The target was an antibiotic biosynthesis monooxygenase from Actinomycetota.

Target sequence: MDPLYLVAVIKPKAEGAATVREFLDSMIAATRDEDGCEMYDLVVGDDDPSTWLMIEKWSSREHWDAHMVTPHVAKGNEALAGLLREPTELRFYSAK

Starting nanobody, numbered sequentially along the chain: EVQLVESGGGLVQAGGSLRLSCVASGITSSNFPMAWYRQPPGNERDWVATIFRSSTGYADSVKGRFTVSRDNAKNTLYLQMNSLEPEDTATYYCWDNWNQIWGQGTLVTVSS

Backbone model:
Amino acid sequence: MDPLYLVAVIKPKAEGAATVREFLDSMIAATRDEDGCEMYDLVVGDDDPSTWLMIEKWSSREHWDAHMVTPHVAKGNEALAGLLREPTELRFYSAK
Amino acid sequence: EVQLVESGGGLVQAGGSLRLSCVASGITSSNFPMAWYRQPPGNERDWVATIFRSSTGYADSVKGRFTVSRDNAKNTLYLQMNSLEPEDTATYYCWDNWNQIWGQGTLVTVSS
């Protein structure tokens, strides 16, 4: 099984950033406890602090699929509504 | 523009069953999750179930009683609800992650 690497590009509205951050902190804690979660780190662009990235590594695609059906991911569909400049973009990679 | 239309709600007695449908009027992607949520009268919207590829997830309150399924050829999401309880009374909403949209909702009323 090949590891899955994933980058989620998160662009909070200025007025929603504190709320988005609070939600993401709770999501990070829950996600790091999941089976197959090897990396789940929120980082910010030094040259564009308004854009955040979630840097993720999962033991397999199946582990990430299971992550996507968890309660903490589902909570985000409501918690972040209207608070982002754009829908979260997901970029997927495979190990070489 | 994609729209989601829920149907199959109605009045049912406790212990009964209902099957909800959510039909998408445009393009969806089987590579993205779809989900059911519900909003009880006077309360906030709660997550019910999610399906993504072969994975499914359920809220503890419905686990074992509800089954989410998806027919990609028909662009339709289903929720089979068994052993209904009065606490299941709510407006049920479909969510499509690909388009980031909600449906209009279908009311389920479970009488004792």

Every structure and binding outcome here came from prediction, and none from measurement.

The first variant, T to L at position 50 with I to W at position 51, was predicted to bind worse than the starting design, which remained the reference (the best design so far). In CDR2, T50 had rested on target V69, and the leucine also reached target A74, while position 51 only grazed V69 with either side chain. Framework Y37 lost its packing against target E78, so the added bulk may have disturbed the fit elsewhere.

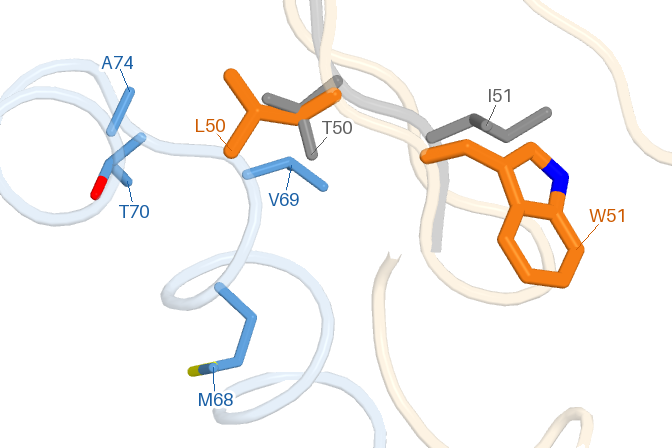
T to L at position 50 and I to W at position 51, with old side chains gray, new ones orange and target M68, V69, T70 and A74 blue. The close-ups each come from a single predicted structure, whose polar contacts are dashed; the text goes by what most predictions agree on, which may be fewer bonds.

The S to A mutation at position 55 seemed to do nothing to predicted binding and was not kept. Alanine lay against target D65 and V69 just as serine had, which suggested that the hydroxyl contributed little at this CDR2 site.

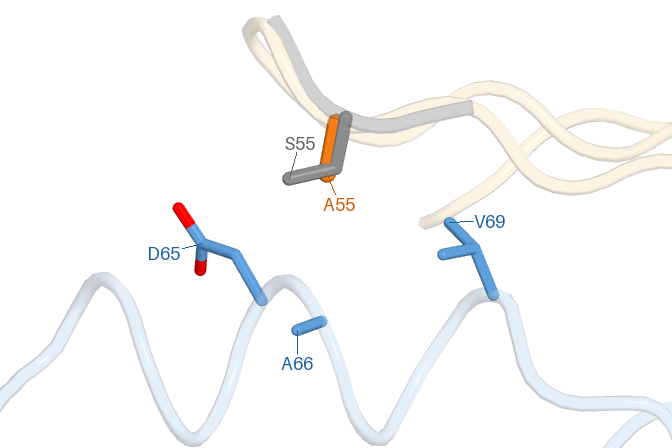
S to A at position 55, beside target D65, A66 and V69.

For the variant with T to A at position 50 and S to K at position 55, expected binding was about level with the reference, which stayed in place. A50 still touched target V69. K55 gave up V69, kept target D65, reached target A66 and formed a salt bridge with target E62. Gains and losses may have cancelled, or neither may have mattered much.

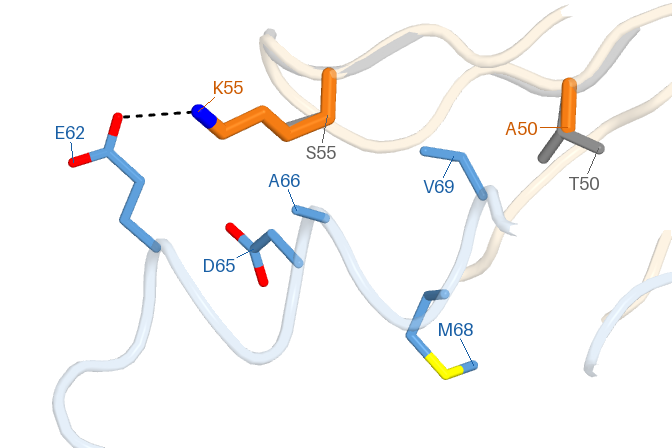
S to K at position 55 and T to A at position 50, near target E62, D65 and V69.

Carrying T to M at position 50, T to F at position 56, G to V at position 57 and N to W at position 97, the binder formed a far weaker predicted interaction than the reference. M50 spread over target V69, T70 and A74, V57 met V69, and W97 in CDR3 reached target M68, T88 and L90. However, binder S55 came off target D65 and binder W102 off target E78. The larger side chains perhaps made their new contacts at the expense of the existing fit.

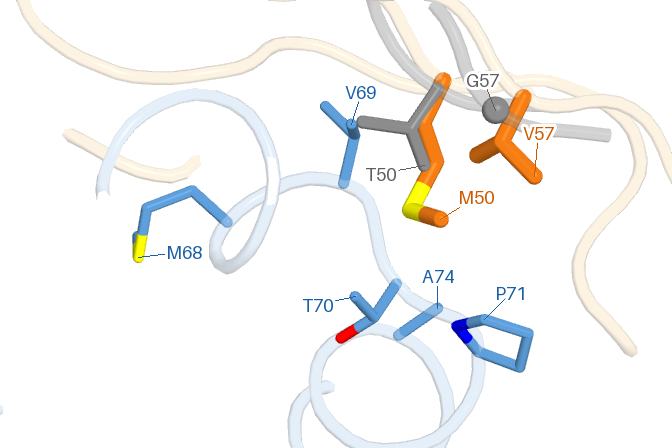
T to M at position 50 and G to V at position 57, near target V69, T70 and A74.

When the binder took on T to N at position 50, R to Y at position 53, T to N at position 56 and G to N at position 57, the result was a large predicted loss of binding. The variant could not be placed reliably on the target, so its contacts were unknown. Removing the salt bridge between binder R53 and target D65 was one plausible cause.

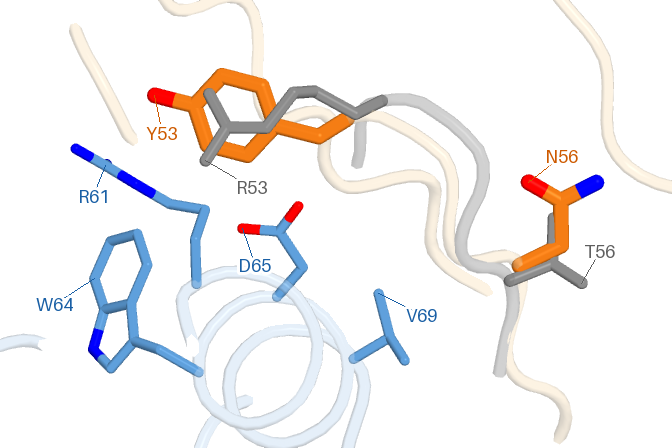
R to Y at position 53 and T to N at position 56, laid onto the earlier pose near target R61, D65 and V69.

The next pair, T to I at position 56 and N to T at position 99, improved predicted binding, and this variant became the reference. Position 56 only brushed target V69 before and after, and position 99 in CDR3 made no lasting contact in either form. The contacts did not explain the gain, and neither mutation was tested alone.

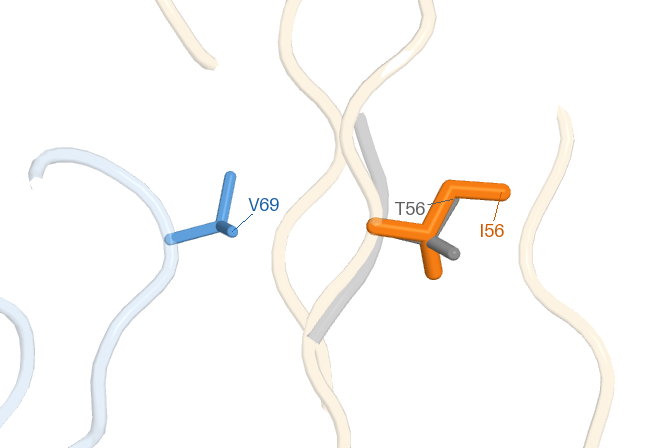
T to I at position 56, beside target V69.

Combining F to T at position 32, R to L at position 53, I to V at position 56 and Q to N at position 100 seemed to hurt predicted binding badly. Leucine could not keep the salt bridge to target D65, and N100 left target P87 for faint contact with target A81 and G82. Position 32 lost its light touch on target L90, while position 56 still skimmed target V69. Binder Y37 also lost its hydrogen bond to target N77, so several losses may have added up.

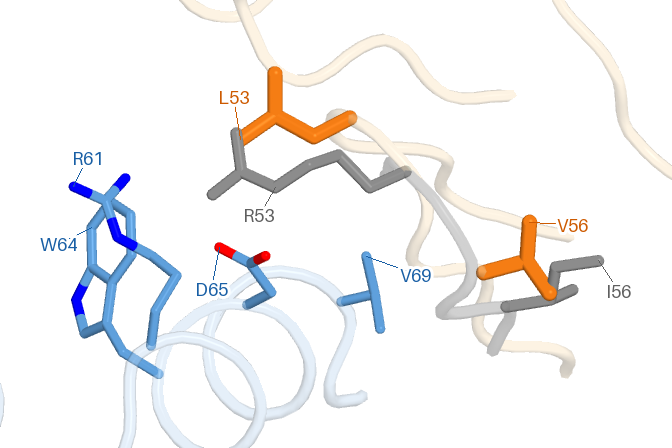
R to L at position 53 and I to V at position 56, near target R61, D65 and V69.

With P to I at position 33 and S to T at position 55, binding was expected to be much weaker than the reference's. I33 in CDR1 still met target M68, and T55 still met target D65 and V69, but the hydrogen bond from binder Y37 to target N77 disappeared. Losing proline's rigidity or adding branched side chains might have altered how the loops sat.

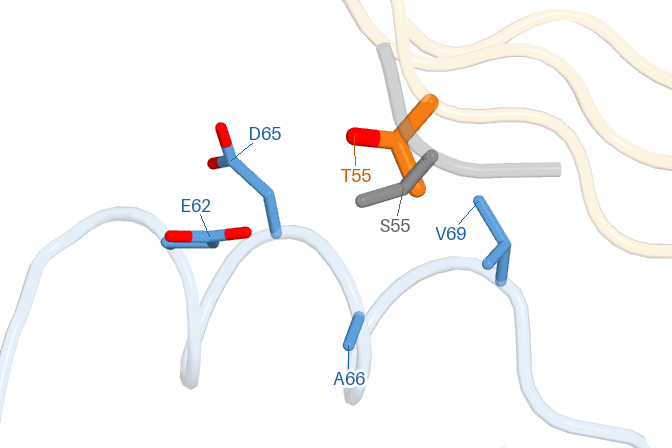
S to T at position 55, beside target D65 and V69.

Carrying F to E at position 32, the binder roughly matched the reference in modelled binding, and the mutation was not retained. The ring had only grazed target L90, and glutamate found no stable partner, while binder R53 gained packing against target D65. The faint phenylalanine contact appeared dispensable.

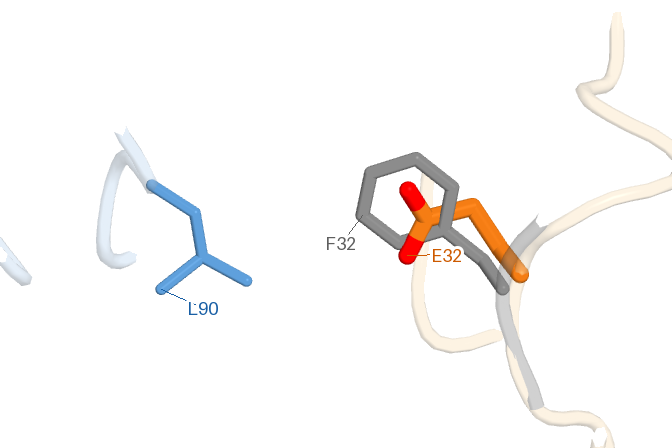
F to E at position 32, beside target L90.

Giving the binder F to W at position 52 and R to Y at position 53 resulted in a large drop in predicted binding. W52 kept the contacts with target W64, D65 and M68 and added a hydrogen bond to D65, but Y53 made no consistent contact. The new hydrogen bond apparently could not stand in for the lost salt bridge, although the larger ring may have carried its own cost.

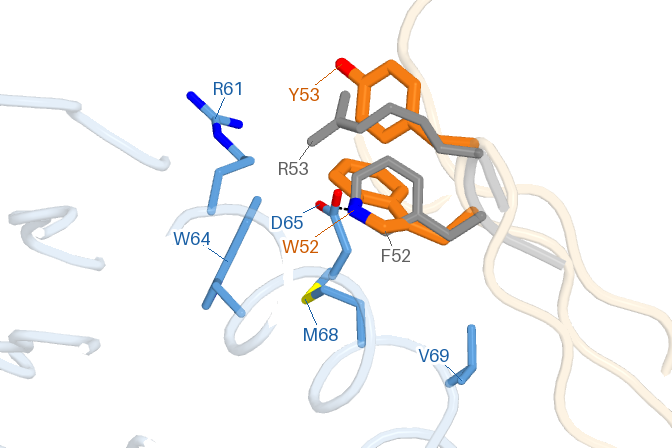
F to W at position 52 and R to Y at position 53, near target W64, D65 and M68.

Another variant joined F to L at position 52, S to R at position 55, G to V at position 57 and W to Q at position 95, which worsened predicted binding. L52 kept the same partners, R55 added target A66 and V57 settled on target V69, but Q95 lost the tryptophan's contact with target N77. The binder shifted, bringing its N31 against target R61, W64 and F92. In the framework, Y37 lost its hydrogen bonds to target A74 and N77, and W47 left target P71, which probably outweighed the gains.

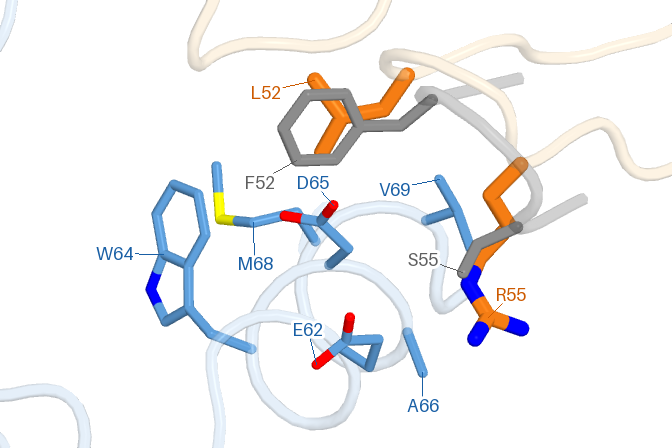
F to L at position 52 and S to R at position 55, near target W64, D65, A66 and M68.

The R to M mutation at position 53 seemed to hurt greatly in the predictions. Methionine still lay against target D65 but had no charge to pair with it. This single mutation gave the clearest evidence that the salt bridge mattered, even though it put the arginine near the like charge of target R61.

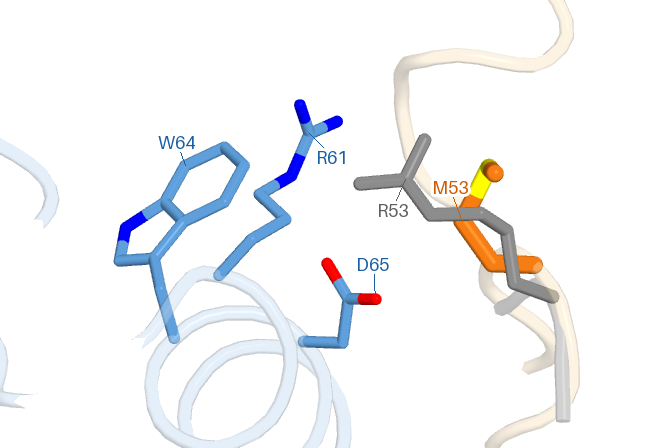
R to M at position 53, beside target R61, W64 and D65.

For the variant with T to G at position 50 and Q to F at position 100, expected binding was weaker than the reference's. Glycine scarcely reached target V69, and F100 traded target P87 for target N77 and A81. Binder N31, W47 and R53 gained packing, but binder S55 left V69 and Y37 lost its hydrogen bond to N77. Thinner CDR2 cover over V69 and a ring crowding N77 were both possible causes.

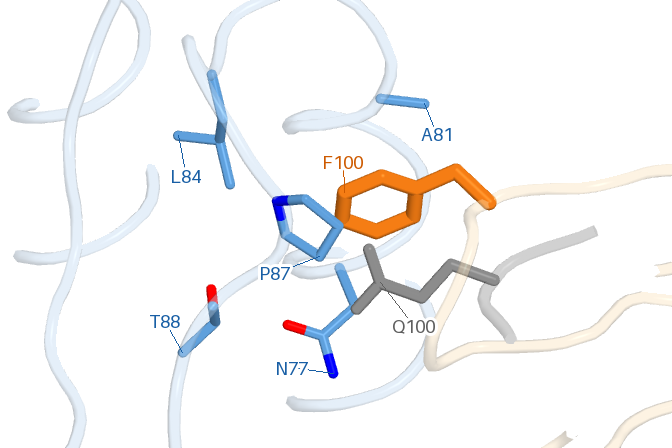
Q to F at position 100, near target N77, A81 and P87.

Carrying only F to L at position 52, the binder formed a stronger predicted interaction and became the new reference. Leucine touched the same target residues as phenylalanine, W64, D65 and M68, so the smaller aliphatic side chain may simply have fitted this helix surface better. Its benefit had been hidden in the earlier variant with four mutations.

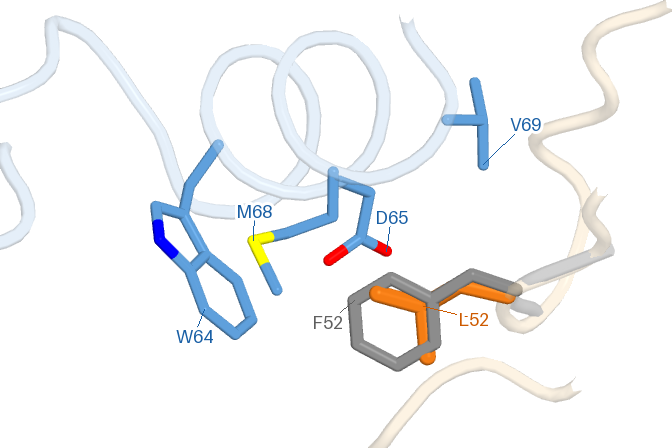
F to L at position 52, beside target W64, D65 and M68.

When the binder took on P to E at position 33 and L to I at position 52, the result was a steep fall in computed binding. E33 barely reached target M68, and I52 kept target W64 and D65 but lost M68. Both mutations thus withdrew nonpolar contact from the same methionine, a likely reason for the loss.

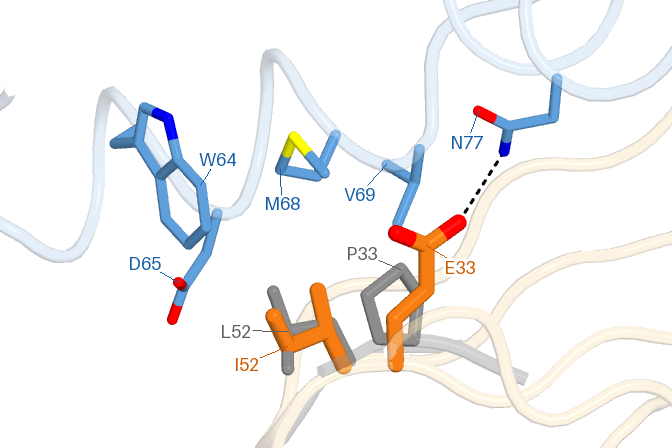
L to I at position 52 and P to E at position 33, near target W64, D65 and M68.

A further variant combined F to Y at position 32, S to A at position 55, N to D at position 97 and W to E at position 98, which improved predicted binding and made it the reference. F32 had by then been resting on target L90, and tyrosine kept that contact while adding a hydrogen bond to the L90 backbone. Contacts at positions 55 and 97 were unchanged, E98 brushed target P87, and binder N31 gained target F92. The new hydrogen bond was an attractive explanation, but no variant isolated it.

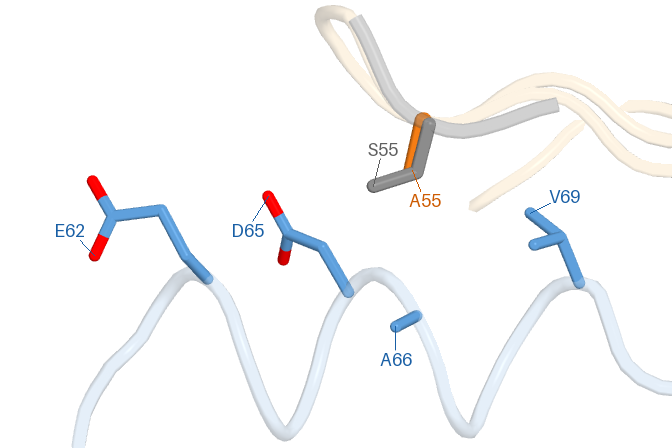
S to A at position 55, beside target E62, D65, A66 and V69.

Changing A to P at position 55, G to S at position 57, W to L at position 95 and D to Q at position 97 seemed to damage predicted binding severely. No trustworthy arrangement of the complex emerged, so contacts could not explain it. Proline might have distorted CDR2, and leucine might have failed to replace binder W95 against target N77.

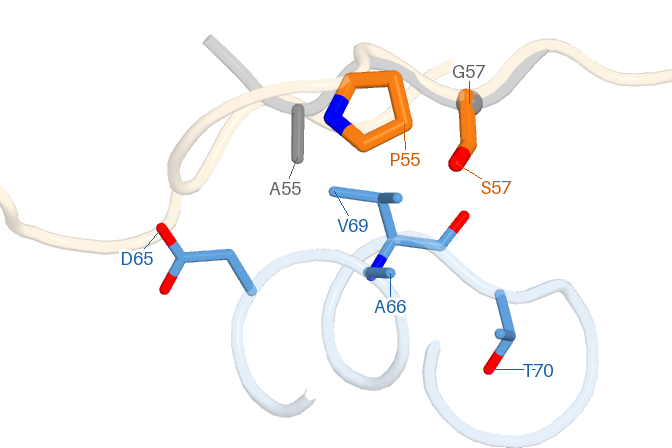
A to P at position 55 and G to S at position 57, laid onto the earlier pose near target D65 and V69.

The best design overall was the last reference, predicted to bind far better than the start, with a confidently modelled interface. It carried F to Y at position 32, F to L at position 52, S to A at position 55, T to I at position 56, N to D at position 97, W to E at position 98 and N to T at position 99.

Final sequence: EVQLVESGGGLVQAGGSLRLSCVASGITSSNYPMAWYRQPPGNERDWVATILRSAIGYADSVKGRFTVSRDNAKNTLYLQMNSLEPEDTATYYCWDDETQIWGQGTLVTVSS

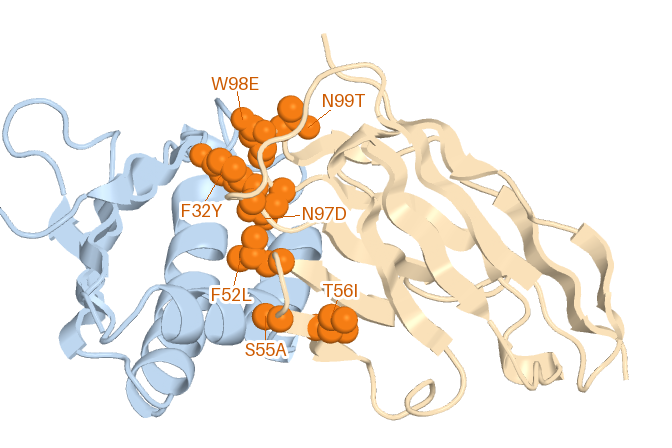
The final complex, with the target pale blue, the binder pale orange and the side chains that differ from the start as orange spheres.

The predictions favored a binder with arginine at position 53 to pair with target D65, and with leucine at position 52 and proline at position 33 to cover target M68. Leucine outperformed phenylalanine at 52, whereas tryptophan and isoleucine appeared only in losing pairs. The best design also reached the backbone of target L90 and T88 through Y32 and Q100, and held W95 against target N77. Its framework contributed too, with Y37 hydrogen bonded to target A74 and N77, R45 paired with target E78, and W47 on target P71 and A74.

Near target V69, the predictions favored a small side chain at binder position 50, threonine or possibly alanine, while position 55 tolerated serine, alanine and, in one pairing, lysine. They argued against replacing binder R53, uncovering target M68 or crowding CDR2 with several bulky residues at once. Every variant that lost the hydrogen bond from binder Y37 to target N77 was also predicted to bind worse, whatever contacts it gained.